Scientist: The target is fibroblast growth factor 1 from Tenebrionidae: MHGNAEWHGNQMQLYSETRYNLTIRGNGEVLGTQDSADSDSKLELTSAGDVSIVRIRGLESQLYLCFDPEGNLYGEADPDAEATVFEEHFQGSYTGFRSKAYPDWYVGIKKSGLAKNGKRTRWGQKAVKFLPRKRNFCS

The starting minibinder is: MSEELREVIEEFDEVVDAFEDKGRKIDRSTFELIVEIAEVEPSAIEDLKNIVERLRAMLAAGILPPEPVEAEND

Folding the sequences together gives this model.
């Protein structure tokens, strides 16, 4: 826990091209925030198998980013729940996160700051473009 | 605009040009957004450097990212 100089930088904020940090609230709500100090936007990406296959966890909420079968993003307490696993797609200057359980669905934050329903996502939309802003969340 | 920010923009332009010389366009939209942030939040310059380093590593390894798609709003 003391070594926070790790090169791979698994703690981060995910900043959308729609100008929000992805946020997982303690009540399970997923949305964007424009408060850069918002504790619920502090995330940890952990390996869920191969390179580029990750789970995304809120450090404060301890909930995992997840899709329900209706396409809604929510925070899930069980890391082994069906749709907590995402594939990182790196394209030049941005990263997209595609659901493994629902391969046509991407993580997205709309211009309104609300989570975009996965059924309405498509690769290339602003809402699904993220910059992983690697951080050192020392307390 | 700080000298450090100007330098990283030049480095990005160089690596993008190198990819284009190999026939691959690089999406610039996110980098340009973060440049806008870095003008008022200098800590964002490190984010820009990370982008450039990753692209340089890919270029040196002969790895081409997928072609960018046209951005659409939502």
């Amino acid at each position: 826990m003391h070594g926070n100089a790790e090169w791979h930088g698994n703690q981060m904020q995910l900043y959308s091209e729609t100008r929000y940090n992805l946020t997982i609230r303690g009540n399970g709500e997923v949305l964007g925030t424009q408060d850069s100090a918002d504790s619920d936007s502090k995330l940890e990406l952990t390996s869920a198998g191969d390179v580029s296959i990750v789970r995304i966890r809120g450090l404060e909420s301890q909930l995992y980013l997840c899709f329900d079968p209706e396409g809604n993003l929510y925070g899930e307490a069980d890391p082994d729940a069906e749709a907590t696993v995402f594939e990182e797609h790196f394209q030049g200057s941005y990263t997209g996160f595609r659901s493994k359980a629902y391969p046509d669905w991407y993580v997205g934050i709309k211009k309104s700051g609300l989570a975009k329903n996965g059924k309405r996502t498509r690769w290339g939309q602003k809402a699904v473009k993220f910059l992983p802003r690697k951080r050192n969340f020392c307390s | 605009m700080s000298e450090e920010l100007r330098e990283v923009i030049e480095e990005f332009d160089e690596v993008v040009d190198a990819f284009e010389d190999k026939g691959r366009k690089i999406d610039r939209s996110t980098f340009e957004l973060i440049v806008e942030i870095a003008e008022v939040e200098p800590s964002a310059i490190e984010d820009l450097k990370n982008i450039v380093e990753r692209l340089r590593a890919m270029l040196a390894a002969g790895i081409l990212p997928p072609e960018p798609v046209e951005a659409e709003n939502d």

Colleague: All structures and changes in binding here are predicted, not measured.

Scientist: What does V69I do in the first round?

Colleague: It ranks about the same, so Val69 stays. In the binder's tail loop, valine rests against the target's Trp123 and Gly124, while the larger isoleucine touches only Trp123.

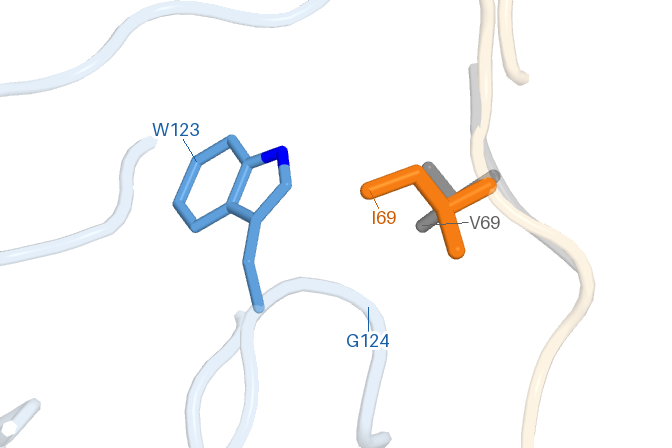
V69I beside Trp123 and Gly124, with the old side chain gray, the new one orange and target residues blue. Only one of the repeated predictions is pictured each time, with dashes for its possible hydrogen bonds; the description keeps to bonds found in a majority of the models.

Scientist: And L33H, in helix 2?

Colleague: That falls far behind in the prediction. Leu33 lies against the target's Tyr15, Glu17 and Arg19, and with histidine no reliable complex emerges. A polar ring probably substitutes poorly for leucine's nonpolar surface.

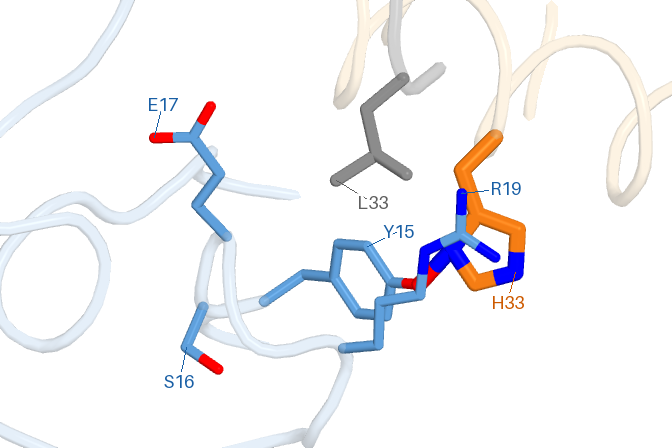
L33H near target Tyr15, Glu17 and Arg19.

Scientist: What about T30M, on the same helix?

Colleague: It ranks better and becomes the current lead. Threonine touches only the target's Tyr94. Methionine also reaches Glu17, Ser93, Lys129, Phe130 and Leu131, and adds a backbone hydrogen bond to Ser93. Its long, flexible chain seems to fill unused space, outweighing the loss of binder Ser29's hydrogen bond to Lys129.

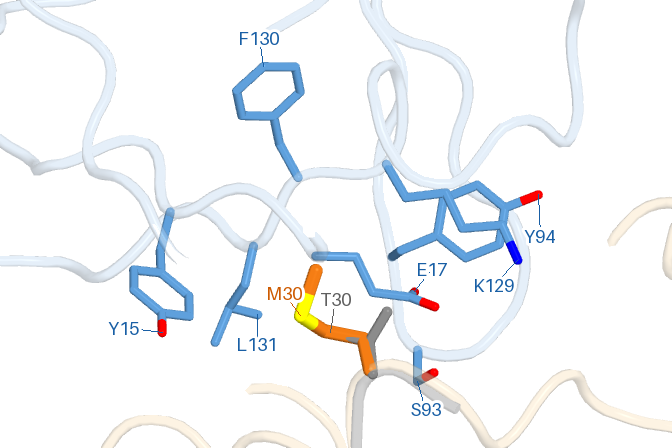
T30M among target Glu17, Ser93, Tyr94, Lys129, Phe130 and Leu131.

Scientist: How do the loop substitutions D27M/P68D fare?

Colleague: They rank far worse, with no dependable placement of the binder. In the current lead, Asp27 hydrogen-bonds to the target's Ser93, touches Tyr94 and forms a salt bridge with Lys129, while Pro68 grazes Gln91. Losing either a polar side chain or proline's rigidity could be responsible.

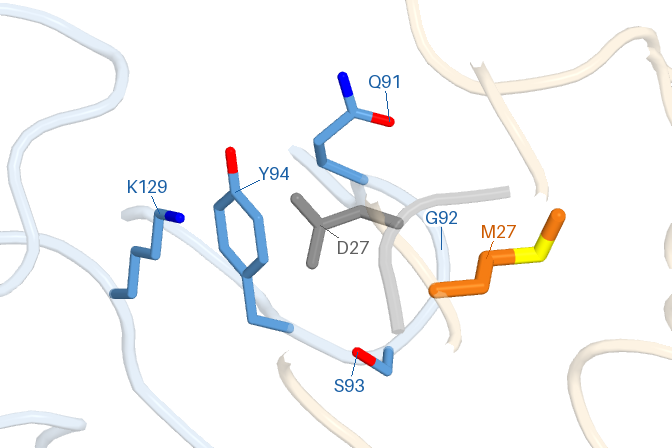
D27M overlaid on the earlier pose, near target Ser93, Tyr94 and Lys129.

Scientist: And D27N alone?

Colleague: The prediction is essentially level, so Asp27 remains. Asparagine keeps Tyr94 and one hydrogen bond to Ser93 but loses the salt bridge, while binder Asp74 gains contact with target Lys111. The charge at 27 appears dispensable.

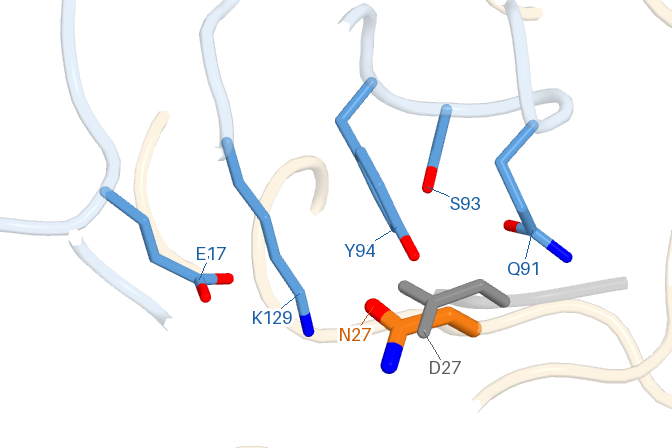
D27N beside target Ser93, Tyr94 and Lys129.

Scientist: What happens with E41N/V69I, both in loops?

Colleague: The ranking hardly moves, and neither is kept. Asn41 gives up glutamate's salt bridge to target Arg133, Ile69 touches Trp123 and Gly124 as valine does, and binder Ser29 regains its bond to Lys129. That salt bridge, too, looks optional.

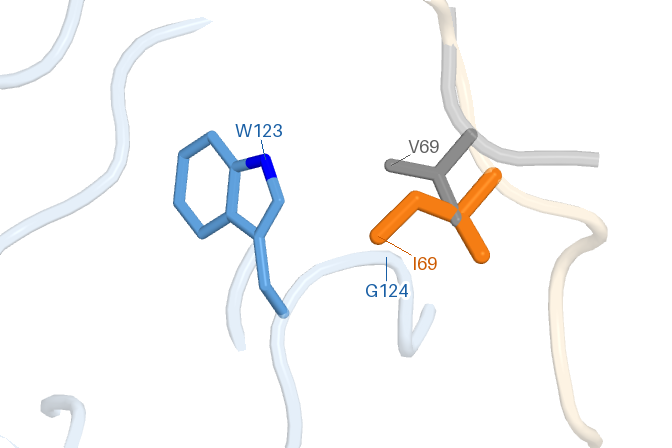
V69I next to target Trp123 and Gly124.

Scientist: How about S29Y, in helix 2?

Colleague: It comes out behind in the prediction. Serine hydrogen-bonds to the target's Glu17, whereas tyrosine merely leans against it. A small hydroxyl side chain seems better suited to that carboxylate.

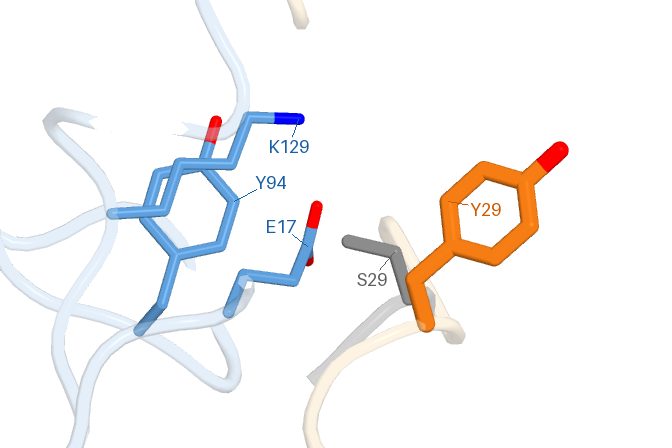
S29Y near target Glu17, Tyr94 and Lys129.

Scientist: And A44Q/D47I, in helix 3?

Colleague: Together they rank far worse. Gln44 hydrogen-bonds to target Arg133, which alanine only brushes. Ile47 still touches Arg133, but loses aspartate's salt bridges to Arg133 and Arg135 and its contact with Leu131. Removing an acid beside these arginines is a plausible cause, though the round doesn't separate the substitutions.

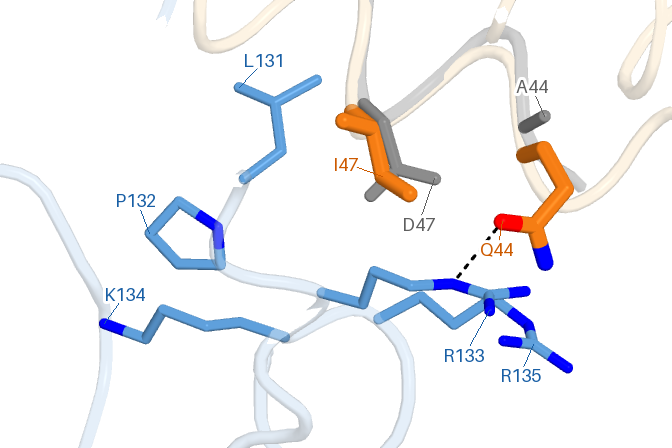
A44Q/D47I beside target Leu131, Arg133 and Arg135.

Scientist: What does R28W do, early in helix 2?

Colleague: It lands far behind in the prediction. Arg28 only skims the target's Ser93, and tryptophan makes no lasting contact, so the contacts don't explain the drop.

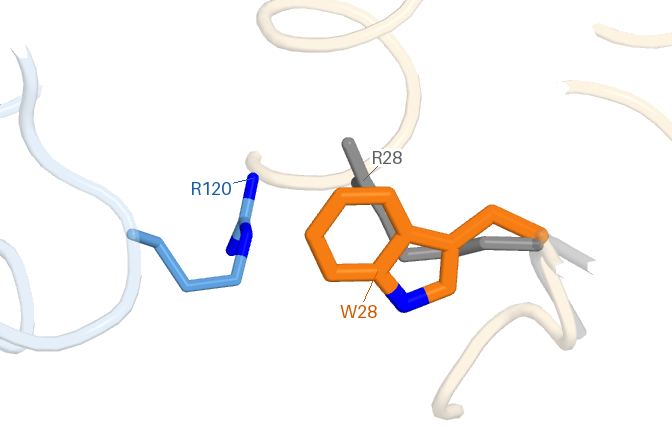
R28W with target Arg120, the old binder overlaid on the new pose.

Scientist: And reversing the charge with R28E?

Colleague: That also ranks far worse, and the binder's position becomes uncertain. Both replacements remove a positive charge, so Arg28 may help electrostatically or support the binder's fold.

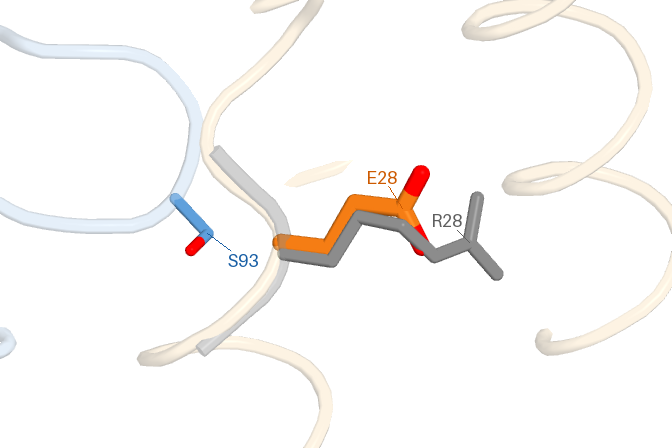
R28E overlaid on the earlier pose, near target Ser93.

Scientist: What about A44W?

Colleague: This one comes out ahead in the prediction and is carried forward alongside Met30. Where alanine hardly reaches the target's Arg133, tryptophan lies against both Arg133 and Tyr15. Its broad ring suits aromatic and cationic neighbors, which probably explains the gain. Binder Ser29 also recovers its bond to Lys129.

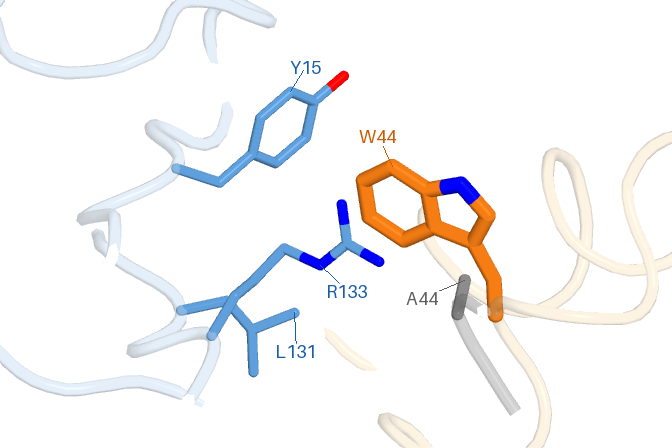
A44W near target Tyr15, Leu131 and Arg133.

Scientist: How does M30Q compare with the current lead?

Colleague: It ranks worse. Glutamine hydrogen-bonds to the backbone of target Tyr15, but loses Lys129, Phe130 and the backbone bond to Ser93. Since the lengths are similar, methionine's nonpolar character probably matters.

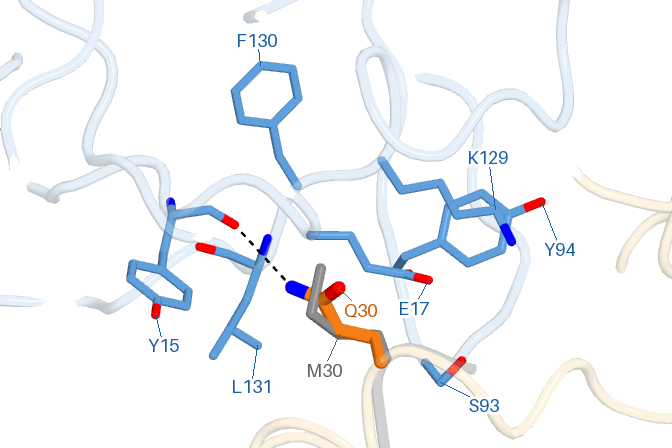
M30Q among target Tyr15, Glu17, Tyr94, Lys129 and Phe130.

Scientist: And V52I/V69E?

Colleague: There is no real change in rank, so both valines stay. Position 52, in helix 3, makes no persistent target contact either way. Glu69 lets go of target Trp123, and a few contacts with Phe90, Gln91 and Gly92 disappear, apparently at little cost.

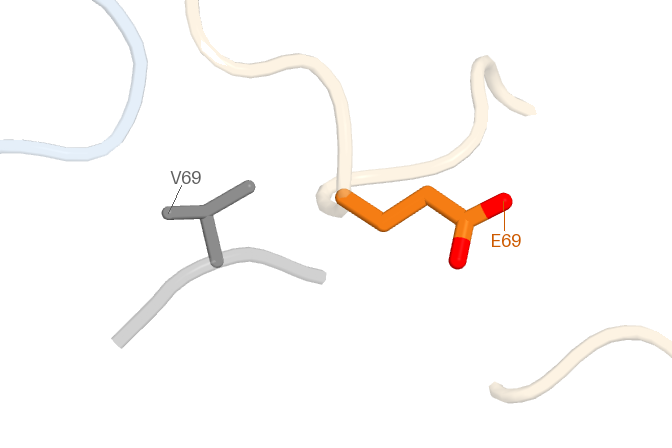
V69E, the old binder overlaid on the new pose, with no target residue close enough to draw.

Scientist: What about F31L/L55I, in helices 2 and 3?

Colleague: The pair comes out behind in the prediction. Position 31 loses its backbone hydrogen bond to target Ser93, and position 55 shifts from Gly92 to Phe90. Binder Trp44 gains Leu131, but Ile34 loses Tyr15. Either substitution could be at fault.

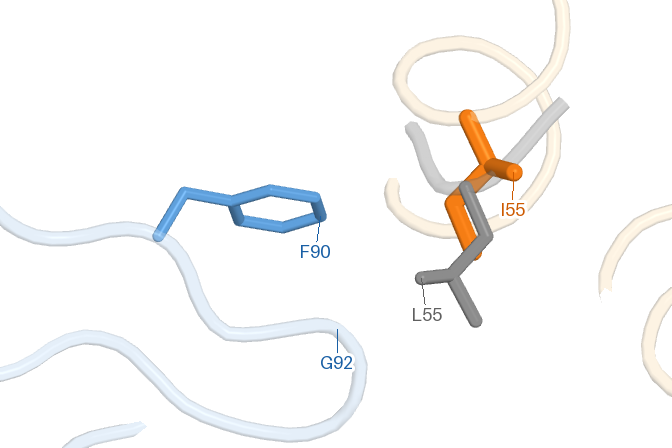
L55I near target Phe90 and Gly92.

Scientist: And F31T by itself?

Colleague: It ranks worse too. The Ser93 bond and binder Ile34's contact with Tyr15 again disappear, although Asp47 regains a salt bridge to target Arg135. With both smaller residues showing these losses, phenylalanine's bulk may hold helix 2 in position.

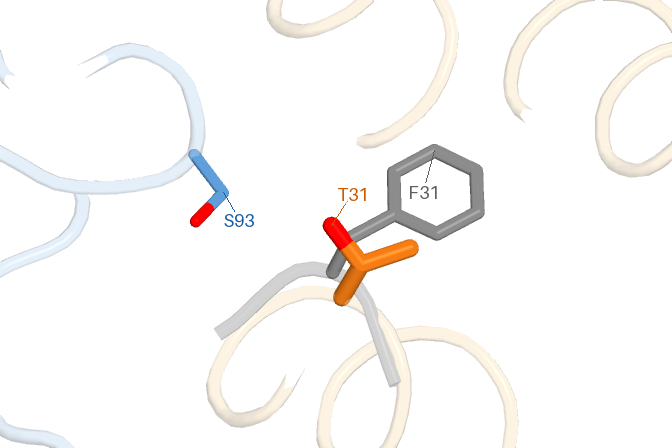
F31T beside target Ser93.

Scientist: How does D21E/N73D do?

Colleague: It ranks better and becomes the current lead. Position 21, in helix 1, has no stable target contact before or after. In the tail, Asn73 just grazes target Lys111, whereas Asp73 touches Gln125 and hydrogen-bonds to Lys126's backbone. Binder Met30 and Glu72 add backbone bonds to Glu17 and Gln125, respectively. An acid plausibly suits this lysine-rich loop, but neither substitution is tested alone.

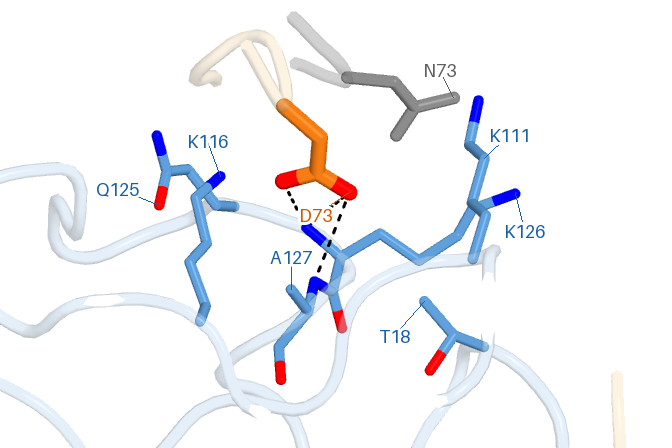
N73D near target Lys111, Gln125 and Lys126.

Scientist: And M30I/I34K, in helix 2?

Colleague: The prediction puts it far behind, without a credible bound arrangement. Branched isoleucine may lack Met30's reach, and lysine puts a charge where Ile34 meets the target's Tyr15 and Leu131. Either could disrupt the packing.

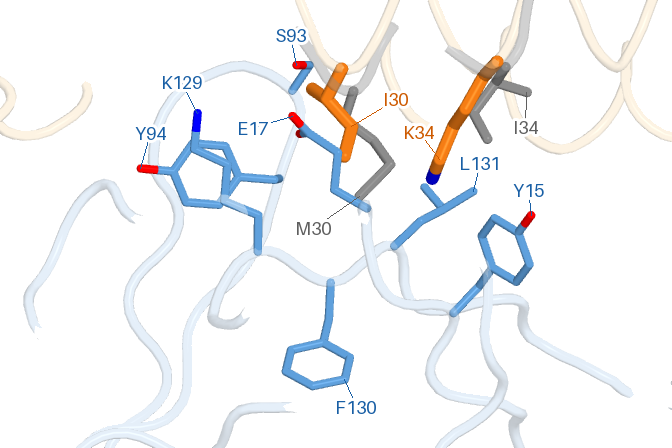
M30I/I34K overlaid on the earlier pose, near target Tyr15, Tyr94 and Leu131.

Scientist: Which design is best overall?

Colleague: The one carrying D21E/T30M/A44W/N73D. It ranks far better than the start and has a confidently predicted interface: MSEELREVIEEFDEVVDAFEEKGRKIDRSMFELIVEIAEVEPSWIEDLKNIVERLRAMLAAGILPPEPVEAEDD

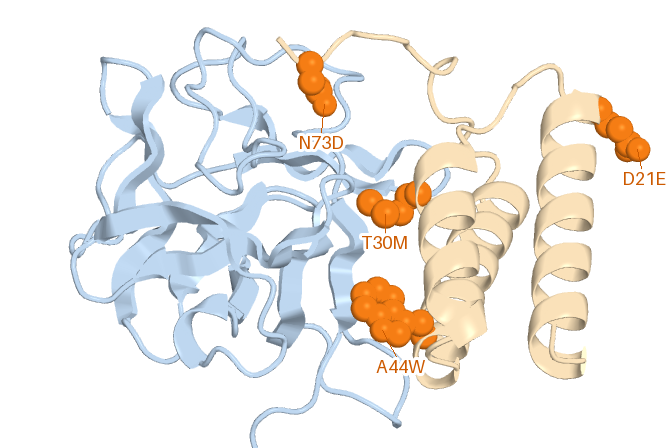
The final complex, target pale blue and binder pale orange, with side chains that differ from the start as orange spheres.

Scientist: So what does this target want from a binder?

Colleague: The predictions favor nonpolar coverage around the target's Tyr15, Tyr94 and Leu131. On the binder, that means a long, flexible methionine at 30, aliphatic side chains at 33, 34, 37 and 51, and a large aromatic at 44 against Tyr15 and Arg133.

Around that patch, they favor a small hydrogen bonder at 29 for the target's Glu17 and aspartate or asparagine at 27 for Ser93. Acids at 47, facing Arg133, and at 73, near Lys126, look useful, though that evidence comes from paired substitutions. Binder positions 41, 52 and 69 appear tolerant.

The changes to avoid are polar residues at 30 or 33, probably a charge at 34, bulk at 29, shrinking Phe31 and replacing Arg28, even though those last two side chains have little direct contact with the target.